Designing a minibinder for a bacterial GCN5 N-acetyltransferase

The target, N-acetyltransferase GCN5 (possibly a single domain of it): MYSIEIKAITEIDQQQIDEIMALSAQIPEFDSGYQKQEFERRLTGNACLLLLAFVEGELAGFKLGYALDEQCFYSWLGGVLPDYRSLGLARSMLEAQERWATQAGYKQIQVKTRNQFRSMLNMLISHQYQVVDFRAEPGHIADNRLYLEKSMY

The starting minibinder, 90 residues long: NDQDDSPEGKRRRKRELAEEYLEDLKRGEVGHVIRIYAPGASSSDIPVYVEPTNLLELRRKDPKRFREFLKVLKKLMGEFFDEVENYLNQ

Co-folded model of the target and the binder:
């Protein structure tokens, strides 16, 4: 059998931010150019969870979130390298994030996605996330932004 | 030495993986090993969790995803994937 490892990190340093940025550059769905300053702005002063997925020892994906308050955890960024898709890594990281958030005492996870990311949307719906809002992009339905939430109790 | 990161060590690990996976196929026990580490946890004594994979169902219900999965296996096994592929095509 091949081996998958998911490592959880709550104290995120600059080396890990560099690694996430390098990984994100290889993920076509990432069209944001987040700088280190944006990571620092979002993560500083908040409880954080970084999940790193490895396949046979090679880094293949990540999932990063931070607390909005004592009750709500925000799943901010995540992705799987194209060469490692179809192994269920995104699902495994989602489930690990949910377990961690429940154990940490969060009552809700929030996530945003775009309408065109159908695999992510299907995964969220199948894990009992609910669409609670959207922001239309006129003339660009694929870019409609979906806001989803899951209660963790 | 399975920790050898030389080209020879990497090739040996790919061969061993392909051989193990082929044996799993023959036993009908296909899947992957997954380990989820809590923050700061060491790798010692982490329970091994096996997630089974129903390859026949995947091939029948989602042939595109099945082909993508095979591409990932080929990446993991390199030149040693051919025996695994030949078995799957029986």
């Amino acid at each position: 059998m091949y081996s998958i490892e998911i490592k959880a990190i709550t104290e995120i340093d600059q080396q890990q931010i560099d690694e996430i940025m390098a990984l994100s550059a290889q993920i076509p769905e990432f069209d944001s150019g987040y700088q280190k300053q944006e990571f620092e702005r979002r993560l500083t002063g908040n409880a954080c969870l970084l999940l790193l997925a490895f396949v046979e020892g090679e880094l293949a994906g990540f999932k990063l979130g931070y607390a909005l308050d004592e009750q709500c955890f925000y799943s901010w960024l995540g992705g799987v390298l194209p060469d490692y898709r179809s192994l269920g890594l995104a699902r495994s990281m989602l489930e690990a994030q949910e377990r961690w958030a429940t154990q940490a005492g969060y009552k809700q996870i929030q996530v945003k996605t775009r309408n065109q990311f159908r695999s992510m949307l299907n995964m969220l719906i199948s894990h009992q996330y609910q669409v609670v809002d959207f922001r239309a992009e006129p003339g660009h339905i694929a870019d409609n932004r979906l806001y989803l939430e899951k209660s963790m109790y | 030495n399975d920790q050898d990161d030389s080209p020879e060590g990497k090739r040996r690990r790919k061969r061993e993986l392909a051989e193990e996976y082929l044996e799993d196929l023959k036993r009908g026990e296909v899947g992957h090993v997954i380990r989820i580490y809590a923050p700061g946890a060491s790798s010692s004594d982490i329970p091994v969790y096996v997630e089974p994979t129903n390859l026949l169902e995947l091939r029948r219900k989602d042939p595109k995803r099945f082909r993508e999965f095979l591409k990932v296996l080929k990446k993991l096994m390199g030149e040693f994937f051919d025996e695994v592929e030949n078995y799957l095509n029986q």

The site centres on the target's N-terminal strand, Tyr2 to Ala8, which pairs with the binder's first strand through backbone hydrogen bonds. The binder's first and third helices gather around target Tyr2, while other contacts reach target Met1, Val55, Glu56 and the loop and helix running from Asp83 to Trp100. All structures, and all verdicts on whether a mutation strengthens, weakens or maintains binding, are computed rather than measured. Each step mutates the best design so far and is compared with it.

What does Pro52Arg do in the binder's second strand, where the proline has no lasting contact with the target? It is predicted to be helpful and is carried forward. The arginine only brushes target Met1. It may suit a strand better than proline, which lacks a backbone NH, but the contacts hardly explain the gain.

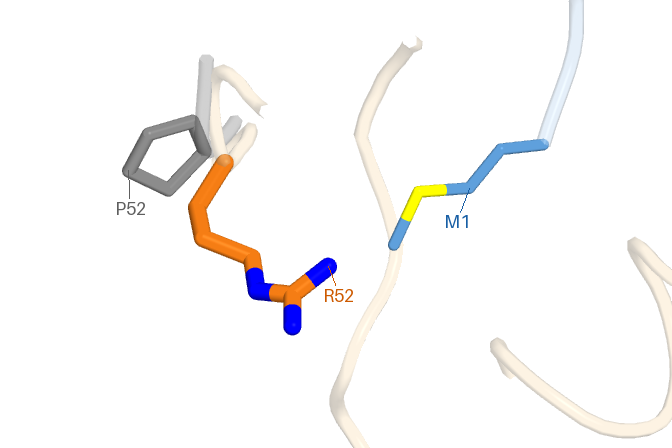
Pro52Arg near target Met1, with the old side chain gray, the new one orange and target residues blue. Throughout, dashed lines are the polar contacts of just the one model drawn; a bond that most other predictions lack is treated as absent in the text.

How does Tyr49Ala fare, given that this second-strand tyrosine also makes no steady target contact? The variant ranks lower, so tyrosine stays. The alanine grazes target Arg99, and although binder His32 and Ile34 gain contacts, Val33 and Tyr37 lose backbone hydrogen bonds to the target strand. The ring may support the binder's sheet in a shape that allows pairing.

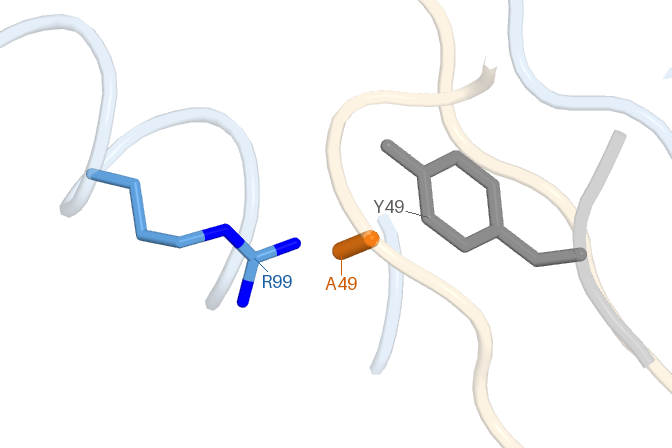
Tyr49Ala near target Arg99, with the old binder laid onto the new pose.

In the binder's first strand, Ile34 rests against target Ile4. What follows from Ile34Leu? The ranking is about the same, and isoleucine is retained. Leucine reaches target Ile4 and Ile6, while binder Ile36 loses its contact with Ile6, suggesting that the hydrophobic packing is simply redistributed.

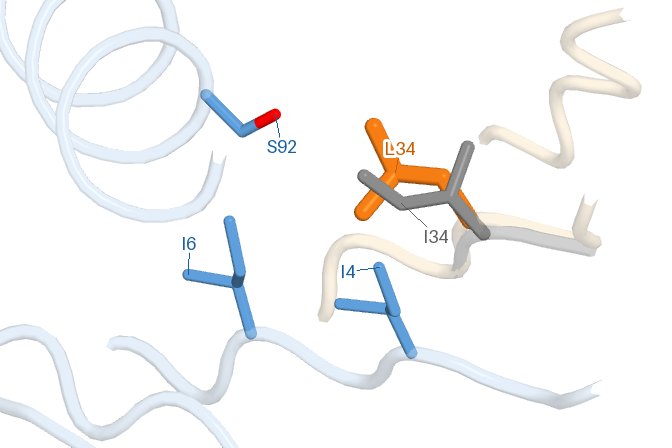
Ile34Leu with target Ile4, Ile6 and Ser92.

What happens when Arg52Met replaces the binder arginine that brushes target Met1? The modelled interface deteriorates sharply, and arginine stays. Methionine touches Met1 just as lightly. Binder Tyr21 and His32 gain contacts, but Val50 leaves target Met1 and Tyr37 loses its backbone bond to target Ala8. Removing proline therefore seems insufficient to explain the earlier gain, and arginine's charge or polarity may matter.

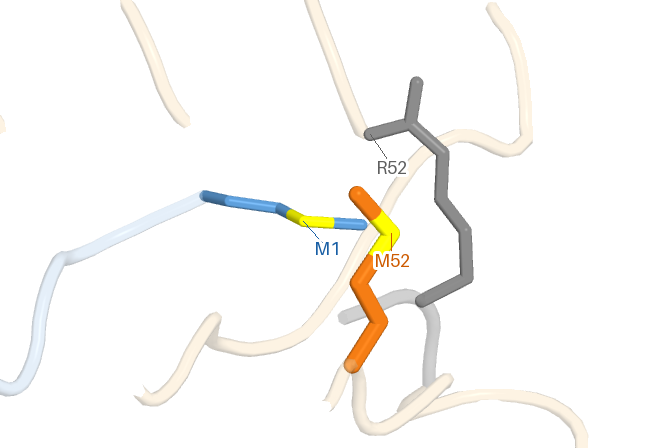
Arg52Met near target Met1, with the old binder laid onto the new pose.

Asp24, in the binder's first helix, hydrogen-bonds to the backbone of target Met1. What is the effect of Asp24Met? It ranks far lower and is dropped. The methionine lies against Met1 without that bond, and despite gains elsewhere, binder Leu17 and His32 lose contact with target Tyr2. The aspartate probably positions the target's N-terminus in a way that nonpolar contact cannot.

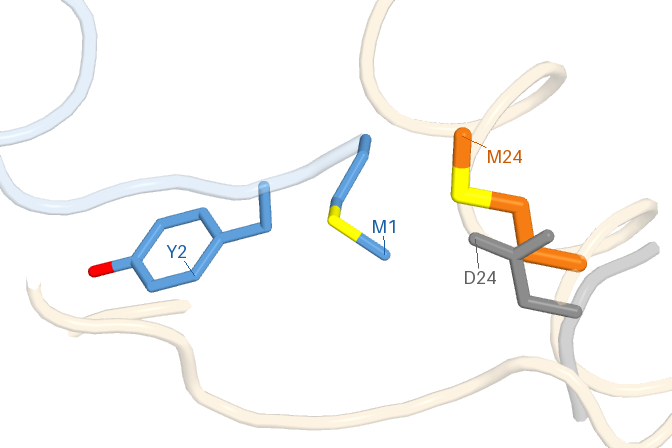
Asp24Met with target Met1 and Tyr2, the old binder superimposed on the new pose.

How does Leu73Met compare, where the leucine of the binder's third helix sits against target Tyr2? It underperforms in silico, so leucine remains. Methionine scarcely reaches the ring. Other contacts form, but Tyr2 also loses its packing with binder Leu17 and its hydrogen bond with His32. Branched leucine may shape this pocket better than flexible methionine.

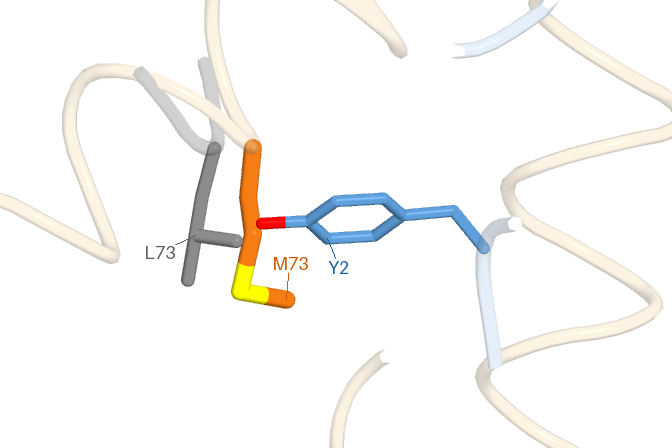
Leu73Met beside target Tyr2.

Binder Gly31, in the loop before the first strand, lightly touches target Met1 and Tyr2. What does Gly31Tyr bring? It is predicted to be very harmful and is not kept. The tyrosine only skims Tyr2. Binder Ser43 and Tyr49 gain contacts, but Leu17 leaves Tyr2, and backbone bonds to target Tyr2 and Ala8 disappear. The loop may need glycine's small size or backbone freedom to line up the strands.

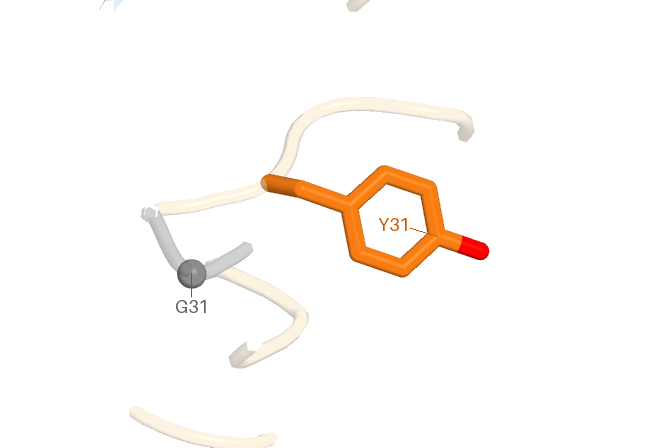
Gly31Tyr, with no target residue close enough to be drawn.

What comes of Leu17Arg in the binder's first helix, where leucine meets target Tyr2 and Glu56? The variant is predicted to bind more weakly, and leucine stays. Arginine hydrogen-bonds to the backbone of Glu56 and forms a salt bridge with target Glu58, but gives up Tyr2. Among other shifts, binder His32 loses its hydrogen bond to that tyrosine. The new polar contacts, which compete with water, probably fail to repay the lost packing.

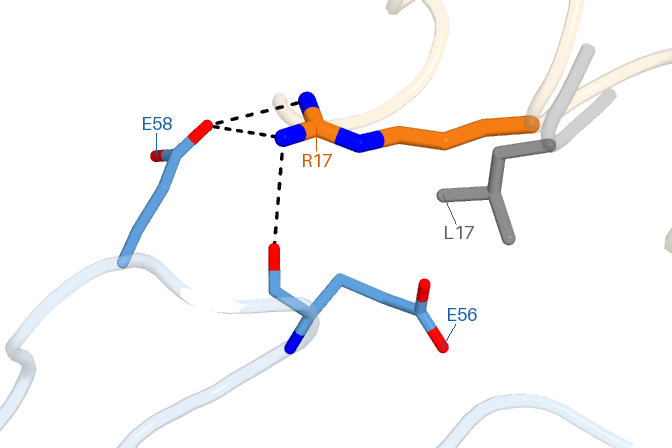
Leu17Arg with target Glu56 and Glu58, the old binder superimposed on the new pose.

His32, in the binder's first strand, hydrogen-bonds to target Tyr2 and nestles against Tyr2 and Ile4. Where does His32Ile rank? Far lower, so histidine is retained. The variant cannot be placed reliably on the target, leaving no new contacts to interpret. A flat ring able to hydrogen-bond plausibly supplies a fit that isoleucine cannot.

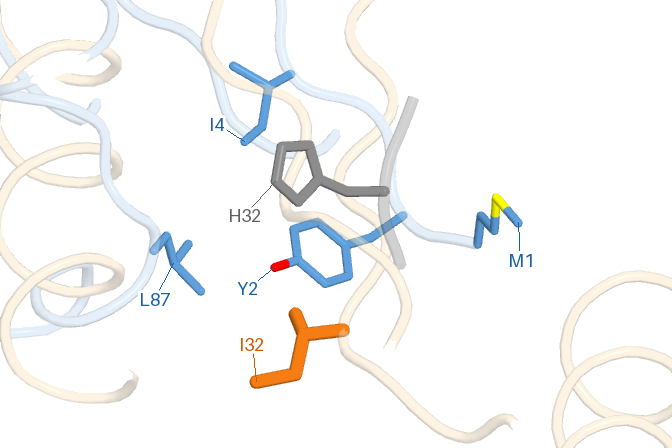
His32Ile laid onto the earlier design's pose, with target Met1, Tyr2, Ile4 and Leu87.

Phe69, in the binder's third helix, lies against target Tyr2 and Leu87. What does Phe69Glu do? The modelled interface improves, and the mutation joins Pro52Arg in the best design so far. Glutamate gives up Leu87 but still contacts Tyr2 and now hydrogen-bonds to it. Binder Gly31 gains a backbone bond to Tyr2, Tyr21 shifts from Tyr2 to Met1, and Val33 and Tyr37 lose some packing. A carboxylate likely suits the tyrosine's hydroxyl better than a phenyl ring does.

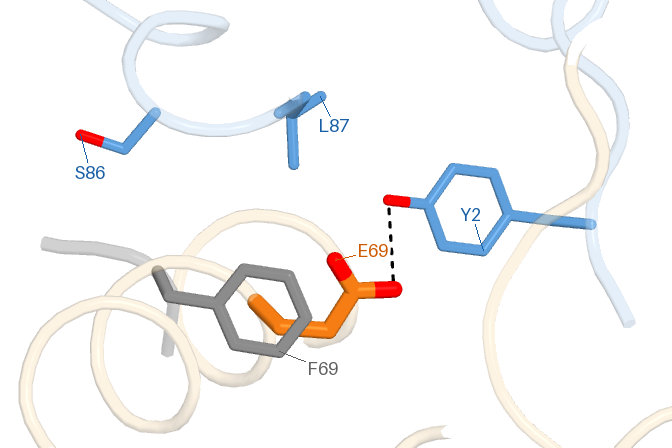
Phe69Glu with target Tyr2, Ser86 and Leu87.

What about Arg35Lys, where the first-strand arginine hydrogen-bonds to target Ser3 and pairs its backbone with Ile4 and Ile6? It is predicted to be harmless, but without a clear gain it is not adopted. Lysine keeps the backbone bonds and loses the one to Ser3, which binder Val33 now touches. The backbone seems to do most of the work here.

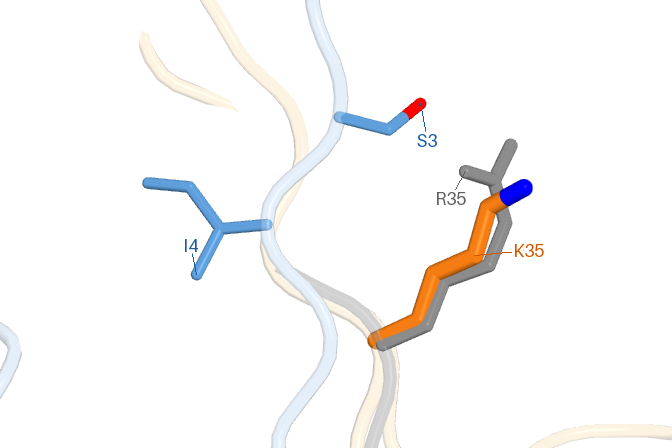
Arg35Lys with target Ser3 and Ile4.

Binder Val30 sits in a loop, in glancing contact with target Met1. How does Val30Ala fare? It outperforms the best design so far in silico and is carried forward. Alanine touches Met1 just as faintly. Binder Tyr21 regains target Tyr2, and binder Glu51 no longer sits near the like-charged target Glu95, while His32 and Ile34 shed contacts with target Leu87 and Ser92, respectively. A smaller side chain may let the binder settle more favorably.

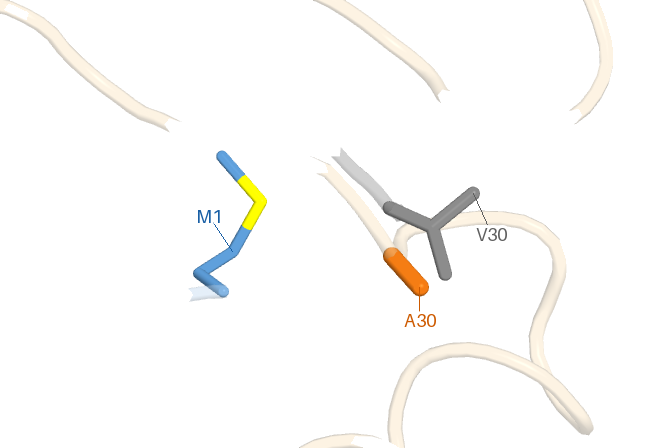
Val30Ala near target Met1.

What follows from Arg65Phe in the binder's third helix, where arginine hydrogen-bonds to the backbone of target Ser86? The ranking hardly moves, and arginine stays. Phenylalanine cannot make that bond and merely grazes Ser86, which suggests that the bond contributes little.

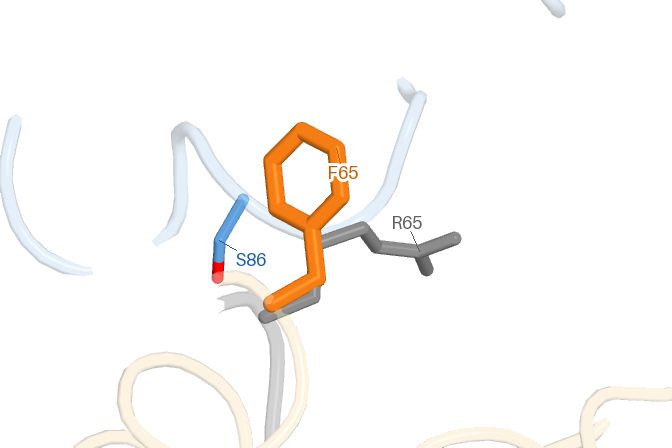
Arg65Phe near target Ser86.

Ile36, in the binder's first strand, contacts target Ile6, Ser92 and Ala96. What is the effect of Ile36Val? The two designs rank about equally, so isoleucine is kept. The shorter valine reaches only Ile6, implying that this position's contacts with the target helix are dispensable.

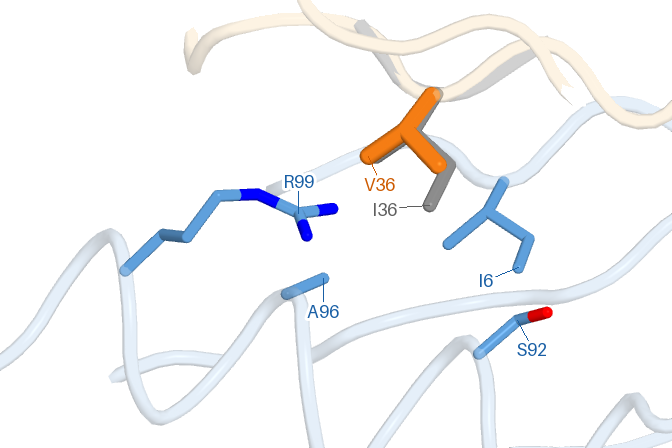
Ile36Val with target Ile6, Ser92, Ala96 and Arg99.

How does Ala30Leu compare, at the loop position where the binder's alanine skims target Met1? It ranks lower, and alanine remains. Leucine gets no firmer hold on Met1. Binder Ile34 regains target Ser92, but binder Glu51 is again close to target Glu95, as it was with valine. Both larger side chains may favor a pose that brings these negative charges together.

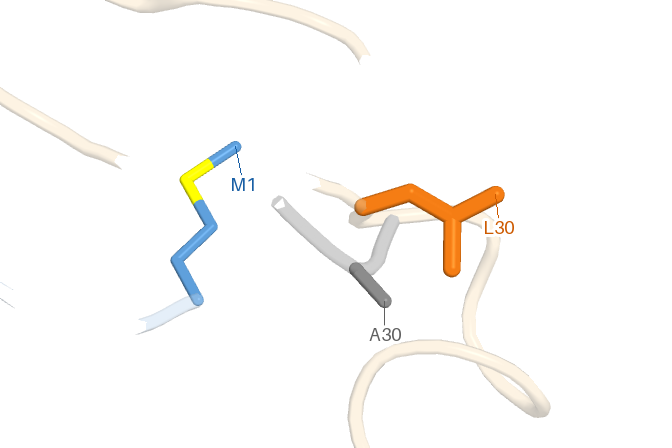
Ala30Leu near target Met1.

The best design overall carries Val30Ala/Pro52Arg/Phe69Glu, ranks far higher than the start and has a confidently predicted interface. Its sequence is: NDQDDSPEGKRRRKRELAEEYLEDLKRGEAGHVIRIYAPGASSSDIPVYVERTNLLELRRKDPKRFREELKVLKKLMGEFFDEVENYLNQ

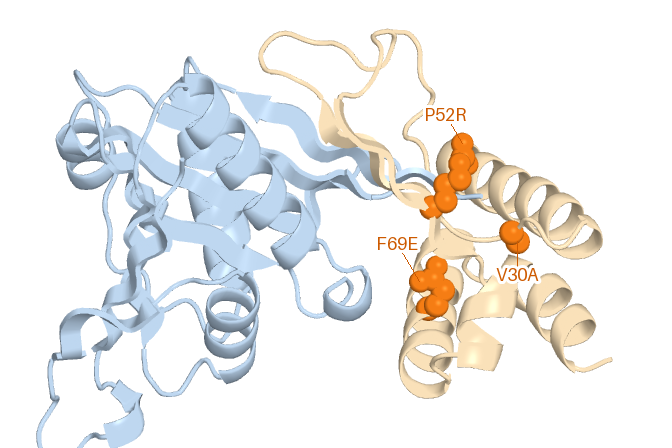
The final complex, with the target pale blue, the binder pale orange and side chains that differ from the start as orange spheres.

Against this target, the predictions favor a binder that pairs with the N-terminal strand and encloses Tyr2. Binder Gly31, Val33, Arg35 and Tyr37 supply the backbone pairing. Around target Tyr2, the preferred side chains are leucine at binder positions 17 and 73 for packing, and histidine at 32 and glutamate at 69 for packing combined with hydrogen bonding. Binder Tyr21, Val72 and Leu76 complete that enclosure, though they were not varied. Near target Met1, the models favor a hydrogen-bonding aspartate at 24, a small alanine at 30, glycine at 31 and arginine at 52.

Conservative swaps at binder positions 34, 35 and 36 appear tolerated, as does phenylalanine at 65. The predictions argue against adding bulk at 30 or 31, trimming Tyr49 to alanine, placing methionine at 24, 52 or 73, replacing His32 with isoleucine, or trading Leu17's contact with target Tyr2 for a salt bridge.